The surface that the starting binder covered on ribosome-associated protein Y, from Bdellovibrionales, was largely helical, with exposed tyrosines set among acidic and basic side chains. The binder was a 65-residue minibinder that lay against this surface with its first helix. All structures and binding outcomes described here were computed, and none was measured.

Target sequence: MKLNYTFKHLDHSESLETYTEERMAEVGRFLLREGYGNVYFSKVKNEFCVEISVNTREKYFKATAYGPDVYGAVDACAEKMEKQFLKTNKQYKDHKKPELTKGARQETFSRWKKAA

Starting binder sequence: SEEEKAEAIERFRRRHKPRLFALLRALFTHEDAGDGESARRWAGKVEEYKAYMGREMQKLLRRLA

Predicted starting complex, target first:
């Protein structure tokens, strides 16, 4: 899923983008449709706020989390997103990825071919 | 069945991914602090854990085949 990042009141961080990219890629394994995500990082006083939203053609998802550790706030957002994605999946979807994600094995499910 | 295989693989990810992300947090925290020595140690731990996960995933896939 493609993520767009916005930083308010804190410096841009490649580490934070990389971590968030990895974290959301794991959560995104539950999305049946490719989505577009916006990630908003801000600092208010001594606390970080992370807001992540994901738009698909069928549904909009949003999670917000705060904390003194911005990586922890990303984790919290990802956990909230995962719960929302899993709830949507329970409504039924007949397709599961035939190959699970791990390092070098992560690949797109190239077709909606008639895989059973 | 394919459902049982998918569930087993999902359990594997739920068991191991949180540990991997904890290691990545440690790595990036030390990189952000400019502590290159600690960052290199944590990067080594990340690579070791990825290798371990790969071996365990191969064992799982053989069992499910």
């Amino acid at each position: 899923m493609k993520l767009n990042y916005t930083f308010k009141h804190l410096d841009h961080s490649e580490s934070l983008e990389t971590y968030t990219e990895e974290r959301m890629a794991e959560v995104g394994r539950f999305l049946l449709r490719e989505g577009y995500g916006n990630v908003y990082f801000s600092k208010v006083k001594n606390e970080f706020c992370v807001e992540i939203s994901v738009n698909t053609r069928e549904k909009y998802f949003k999670a917000t989390a705060y904390g003194p550790d911005v990586y922890g706030a990303v984790d919290a957002c990802a956990e909230k997103m995962e719960k929302q994605f899993l709830k949507t999946n329970k409504q039924y979807k007949d397709h599961k990825k035939p190959e699970l994600t791990k390092g070098a094995r992560q690949e797109t499910f190239s077709r909606w071919k008639k895989a059973a | 069945s394919e459902e049982e295989k998918a569930e087993a693989i999902e359990r594997f990810r739920r068991r191991h991914k949180p540990r991997l992300f904890a290691l990545l947090r440690a790595l990036f925290t030390h990189e952000d602090a400019g502590d290159g020595e600690s960052a290199r140690r944590w990067a080594g731990k990340v690579e070791e854990y990825k290798a371990y996960m790969g071996r365990e995933m191969q064992k799982l896939l053989r069992r499910l085949a």

In the starting model, binder F21, L24, R25 and F28 gathered around target Y19, while binder R25, F28 and D32 met target Y71. Earlier along the helix, binder E10, R13, R14 and K17 faced a charged patch formed by target E26, R29 and E82. Each mutant was made from the best design so far, called the incumbent, and compared with it.

Mutant F28R was classified as strongly affinity-reducing in the prediction. Binder F28 had rested against target S15, T18, Y19 and Y71, and with arginine there the binder could not be placed reliably. A flat aromatic ring probably suited this tyrosine-lined site better than a flexible, charged side chain.

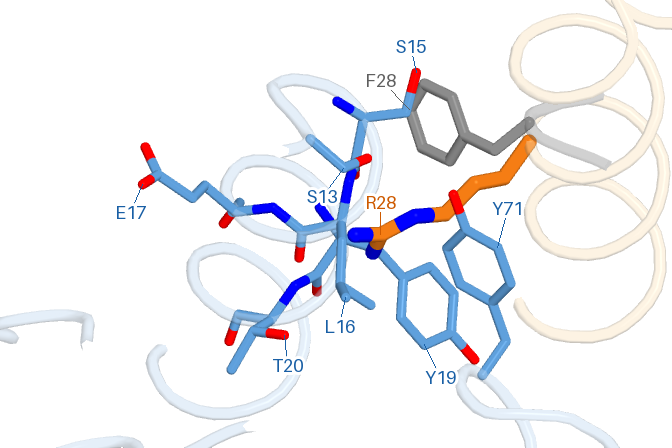
Binder F28R laid onto the earlier pose, with the old side chain in gray, the new one in orange, and target residues including S15, Y19 and Y71 in blue. Only one of the repeated predictions is pictured each time, with dashes for its possible hydrogen bonds; only those that persist from model to model count as bonds in the text.

With R13Y as the substitution, the binder's predicted affinity fell steeply. Binder R13 had formed a salt bridge with target E26 while lying against the like-charged target R29. Tyrosine removed that possible repulsion but also gave up the bridge, and no dependable pose emerged. The arginine seemed to contribute more than it cost.

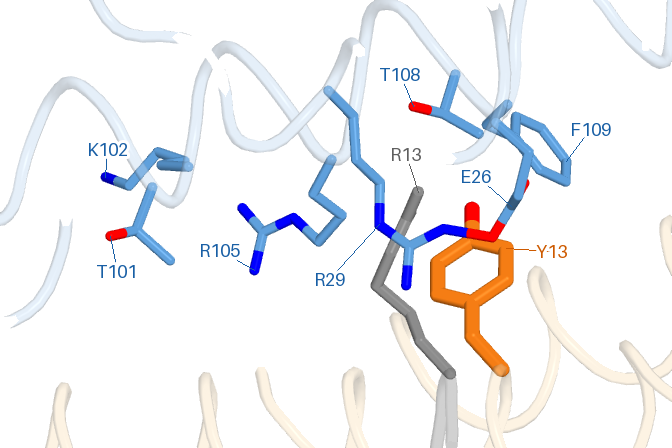
Binder R13Y, with target residues including E26, R29, R105 and F109.

R14E, within the binding region, was predicted to strongly disfavor binding. Binder R14 had also sat near target R29, and it had paired with target E82. The mutant gave no trustworthy pose, but a plausible explanation was that reversing the charge turned an attraction to E82 into a repulsion.

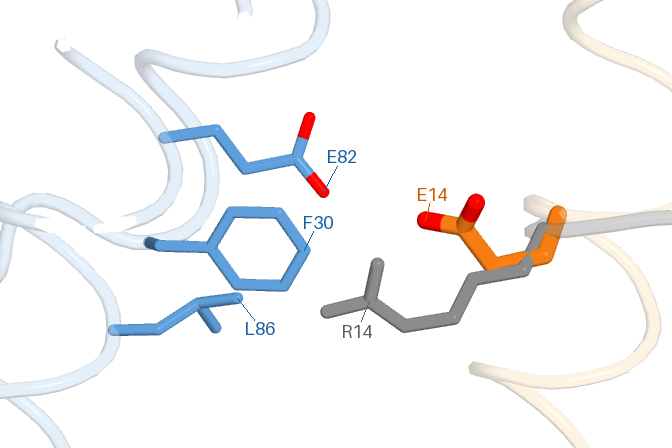
Binder R14E, with target F30, E82 and L86.

Our model estimated that R14Y diminished binding. Here too the binder's placement was uncertain. A neutral tyrosine could not replace the salt bridge to target E82, but neither would it repel that residue, which may explain why the loss was milder than with glutamate.

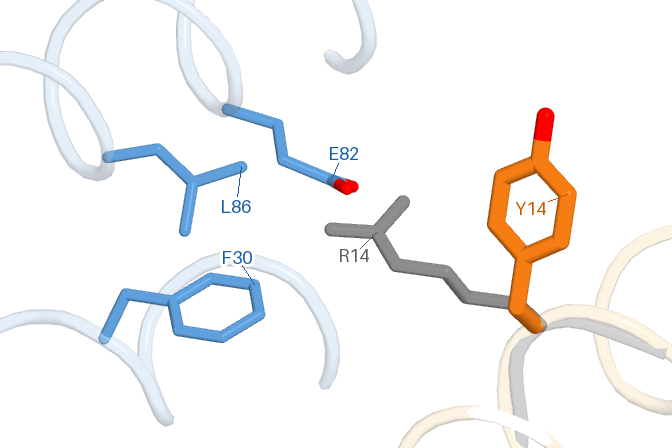
Binder R14Y laid onto the earlier pose, with target F30, E82 and L86.

For the double mutant R13W/L24N, the computed classification was strongly affinity-reducing. It removed both the arginine that paired with target E26 and the leucine that leaned on target Y19, and the model found no convincing arrangement of the complex. Either substitution, or both, could have been responsible.

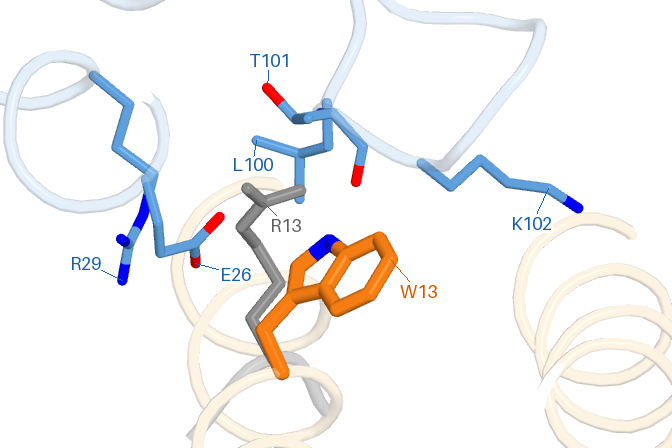
Binder R13W laid onto the earlier pose, with target residues including E26 and R29.

The binder was next modified through L24K, and its predicted affinity rose. Like the leucine, binder K24 lay against target Y19, but it also formed a salt bridge with target E22. Lysine can do both jobs because its charge sits at the end of a long hydrocarbon stem. The pose shifted and binder D32 gained a hydrogen bond to target S13, so the benefit may not have been purely local. This mutant became the incumbent.

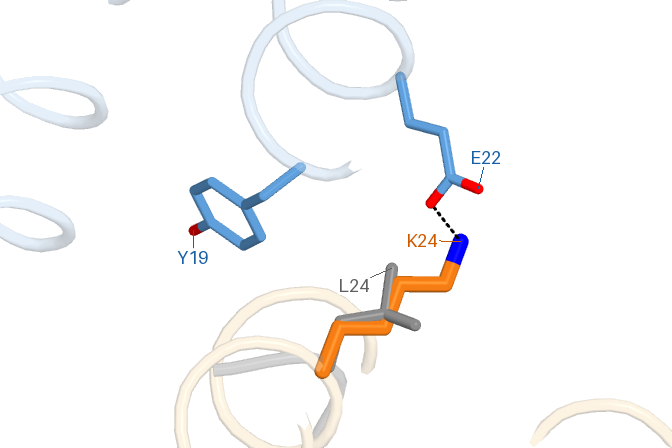
Binder L24K, with target Y19 and E22.

G54D, in the binder's second helix, favored binding in the model. The glycine had made no consistent contact, whereas D54 touched target F109 and hydrogen-bonded to target W112, both in a helix near the target's C terminus. Aspartate can accept a hydrogen bond from tryptophan's ring NH, and this added attachment probably accounted for the gain. G54D was carried forward alongside L24K.

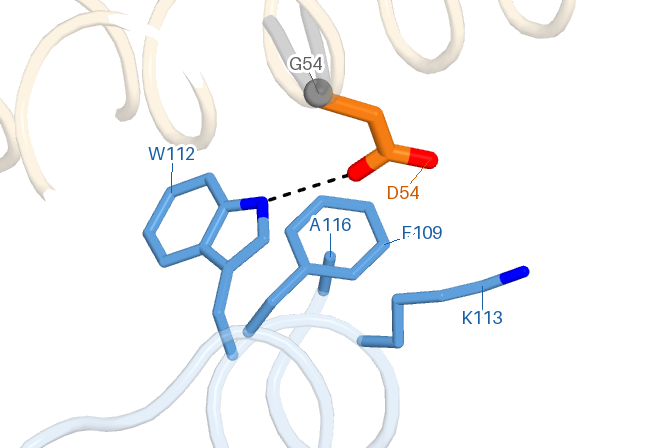
Binder G54D, with the old binder laid onto the new pose beside target F109, W112, K113 and A116.

By our model's estimate, F21H weakened binding. Binder F21 had spread across target Y19, E22, R23 and E26. The smaller histidine stayed against R23 and E26 and hydrogen-bonded to them, but let go of Y19 and E22. Salt bridges from binder R13 to target E26 and from binder R25 to target D69 also disappeared. The new hydrogen bonds apparently did not repay these losses, and the incumbent stood.

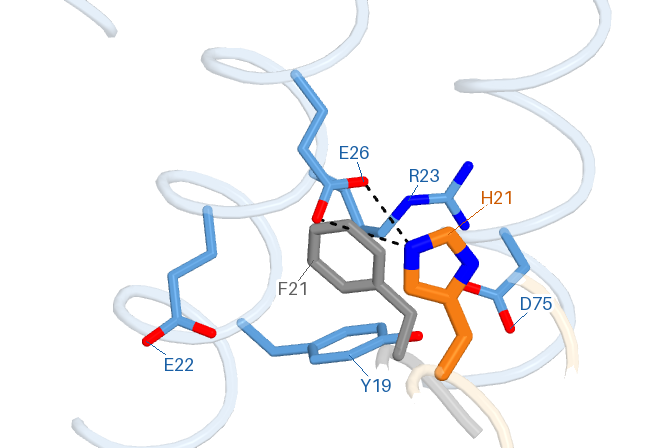
Binder F21H, with target Y19, E22, R23, E26 and D75.

Mutant F12H was computed to be affinity-reducing. In the incumbent, binder F12 rested on target W112, but histidine found no lasting partner. Binder M53 also lost target W112, binder Q58 lost target F109, and binder R14 lost its bridge to target E82. This suggested that the hydrophobic ring helped hold the target's C-terminal helix against the binder.

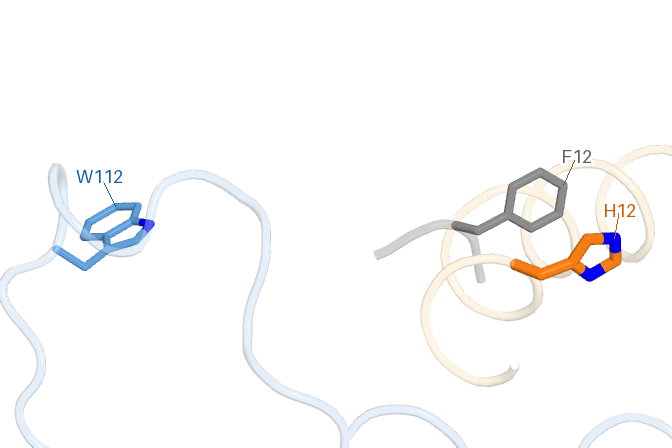
Binder F12H, with target W112.

When the binder was altered by K50M, its modelled affinity dropped sharply. Binder K50 had only grazed target A116, and methionine made no persistent contact, so the local change explained little. The pose moved, however, and binder K17 left target E26 and W112 for a salt bridge with target E82, close to the like-charged target R23. That rearrangement may have been the real cost.

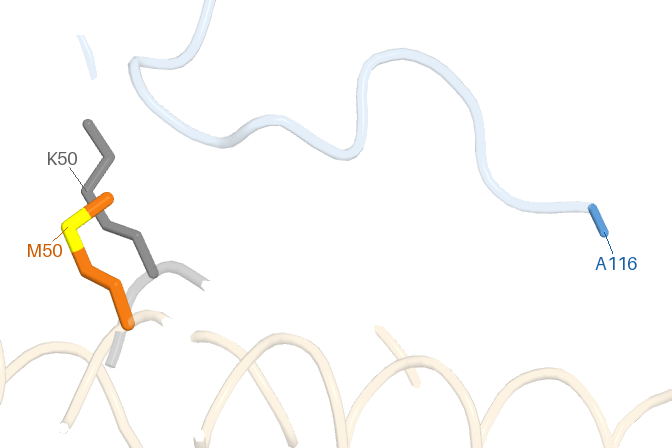
Binder K50M, with target A116.

R14M, in the first helix, was expected to weigh heavily against binding. Methionine merely brushed target R29 and E82, the salt bridge to E82 was gone, and binder Q58 lost its contact with target F109. With acidic, aromatic and now aliphatic replacements all faring worse, the positive charge seemed to be what mattered at position 14.

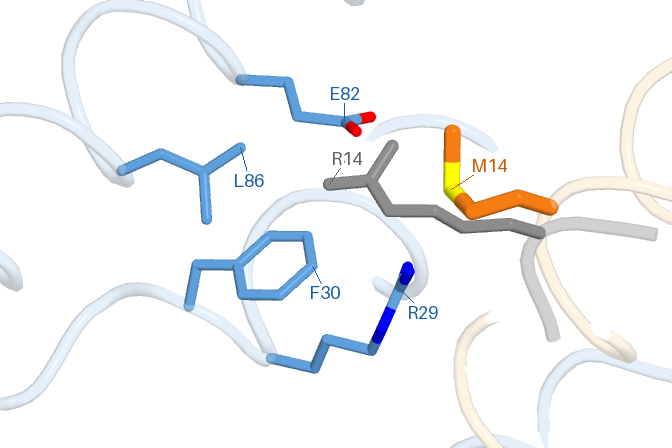
Binder R14M, with target R29, F30, E82 and L86.

Our model estimated that F21H/F28Y boosted binding. Binder H21 again hydrogen-bonded to target R23 and E26, and binder R13 again lost its bridge to E26. Binder Y28 kept the ring contacts with target S15, T18, Y19 and Y71 and added a hydrogen bond to target E22, a residue that H21 no longer reached. Because F21H alone had set this same incumbent back, the comparison pointed to the tyrosine hydroxyl as the source of the gain. F28Y was not tried alone, so whether histidine helped in its company remained open. Both substitutions entered the incumbent.

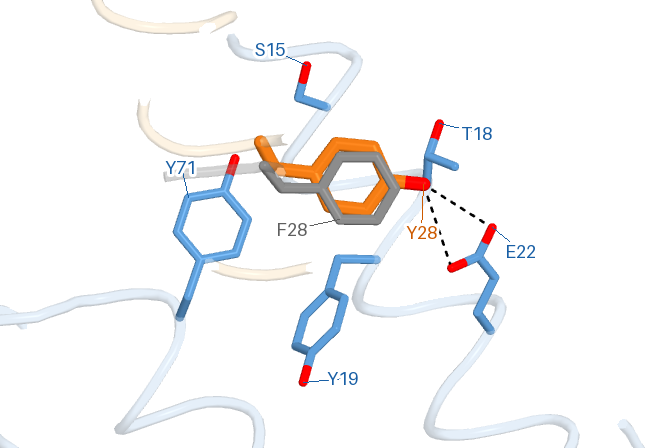
Binder F28Y, with target S15, T18, Y19, E22 and Y71.

Mutant R13H/Y28F received a predicted classification of strongly affinity-reducing. Binder H13 kept the arginine's contact with target W112 but not with target R29. Binder F28 filled its usual site without the hydrogen bond to target E22, and binder M53 came away from W112. The result fitted a useful role for the hydroxyl, though the effects of the two substitutions could not be separated.

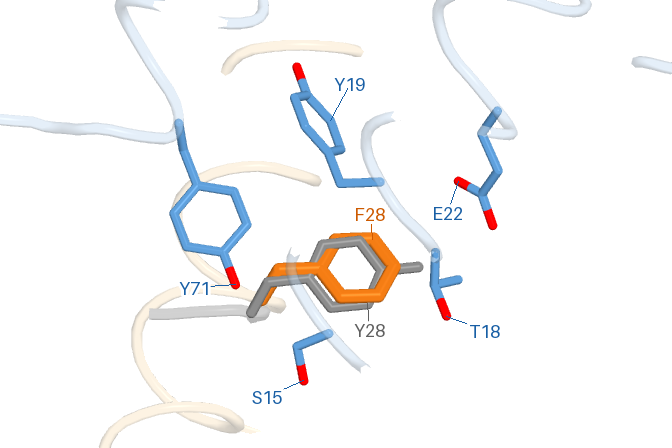
Binder Y28F, with target S15, T18, Y19, E22 and Y71.

Through E31A, the binder's computed affinity fell a long way. Binder E31 had hydrogen-bonded to target S15, which alanine scarcely reached. A methyl group cannot accept a hydrogen bond from a serine, and that loss was the likeliest cause, since no other contact changed.

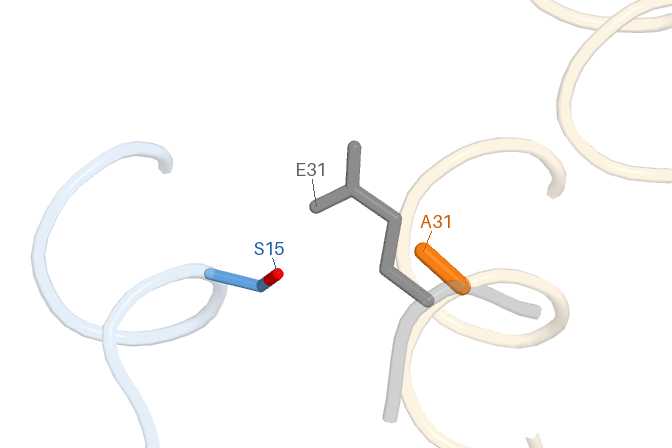
Binder E31A, with target S15.

D32P/L61A, with a substitution in each helix, strongly disfavored binding in the prediction. Binder D32 had hydrogen-bonded to target S13 and Y71, and binder L61 had lain against target F109. The mutant could not be positioned with any certainty. Proline lacks the carboxylate and tends to disrupt helices, while alanine offers much less hydrophobic surface than leucine, so either could have done the damage.

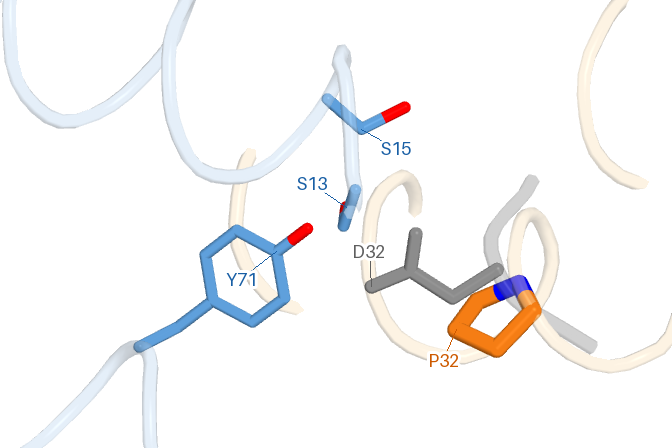
Binder D32P laid onto the earlier pose, with target S13, S15 and Y71.

The model estimated that R25E greatly diminished binding. Binder R25 had stretched along target Y19 and Y71 and formed a salt bridge with target D75. No reliable pose was found with glutamate, which presumably covered the rings less well and brought a negative charge toward an acidic patch.

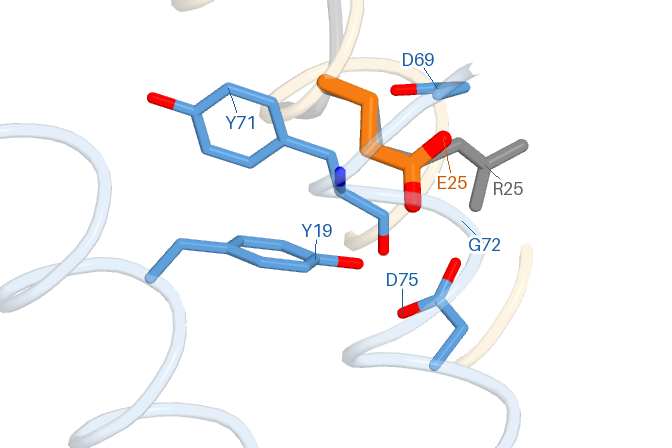
Binder R25E laid onto the earlier pose, with target residues including Y19, D69, Y71 and D75.

Mutant E10D was classed by the model as affinity-reducing. Both glutamate and aspartate formed a salt bridge with target R29, so the contacts did not explain the difference. The shorter side chain may simply have made that bridge with poorer geometry.

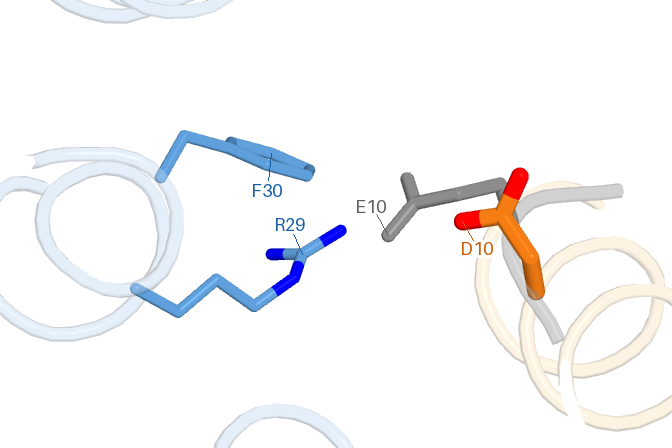
Binder E10D, with target R29 and F30.

With the substitution R25D, predicted affinity fell sharply. Aspartate replaced the arginine that had engaged target Y19, Y71 and D75, and the binding arrangement was left unresolved. The agreement with R25E supported the inference that this site disfavored negative charge, although neither mutant separated charge from side-chain length.

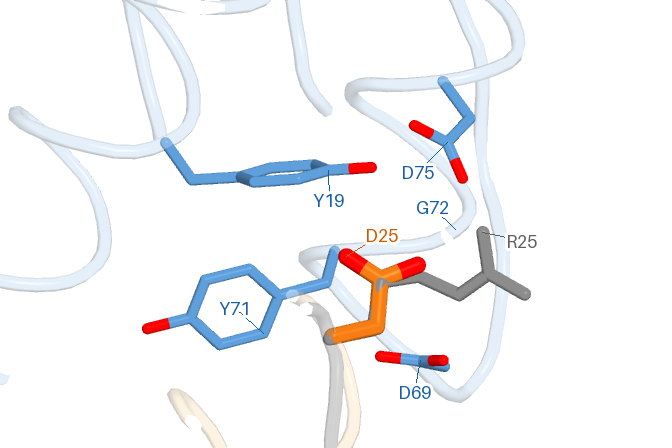
Binder R25D laid onto the earlier pose, with target residues including Y19, D69, Y71 and D75.

The best design overall was F21H/L24K/F28Y/G54D. It was predicted to bind far better than the starting binder, and its interface was modelled with confidence.

Final binder sequence: SEEEKAEAIERFRRRHKPRLHALKRALYTHEDAGDGESARRWAGKVEEYKAYMDREMQKLLRRLA

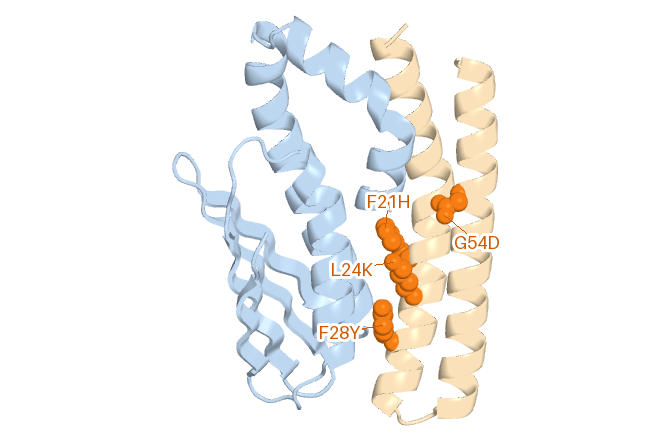
The whole final complex, with the target in pale blue, the binder in pale orange, and the side chains of F21H/L24K/F28Y/G54D as orange spheres.

The predictions favored a binder whose first helix covered target Y19 and Y71 with side chains that also reached a polar partner. That meant tyrosine at binder position 28 and lysine at 24, both engaging target E22, and arginine at 25, paired with target D75. Beside them, binder E31 and D32 supplied hydrogen bonds to target S15, S13 and Y71. At the charged patch, the model preferred glutamate to aspartate at binder position 10 and arginine at 13 and 14, although R14 was not among the final contacts. Binder K17 paired with target E26, and histidine at binder position 21 came out ahead only together with Y28.

The predictions also favored holding the target's C-terminal helix. There, binder F12, M53, M57 and L61 offered hydrophobic surface to target F109 and W112, while binder D54 hydrogen-bonded to W112 and, in the final model, formed a salt bridge with target K113. The changes they argued against were acids at binder positions 14 and 25, arginine in place of the ring at 28, histidine at 12, and removal of the hydrogen-bonding group at 31. They also favored keeping binder K50, where even a residue with little direct contact proved costly to replace.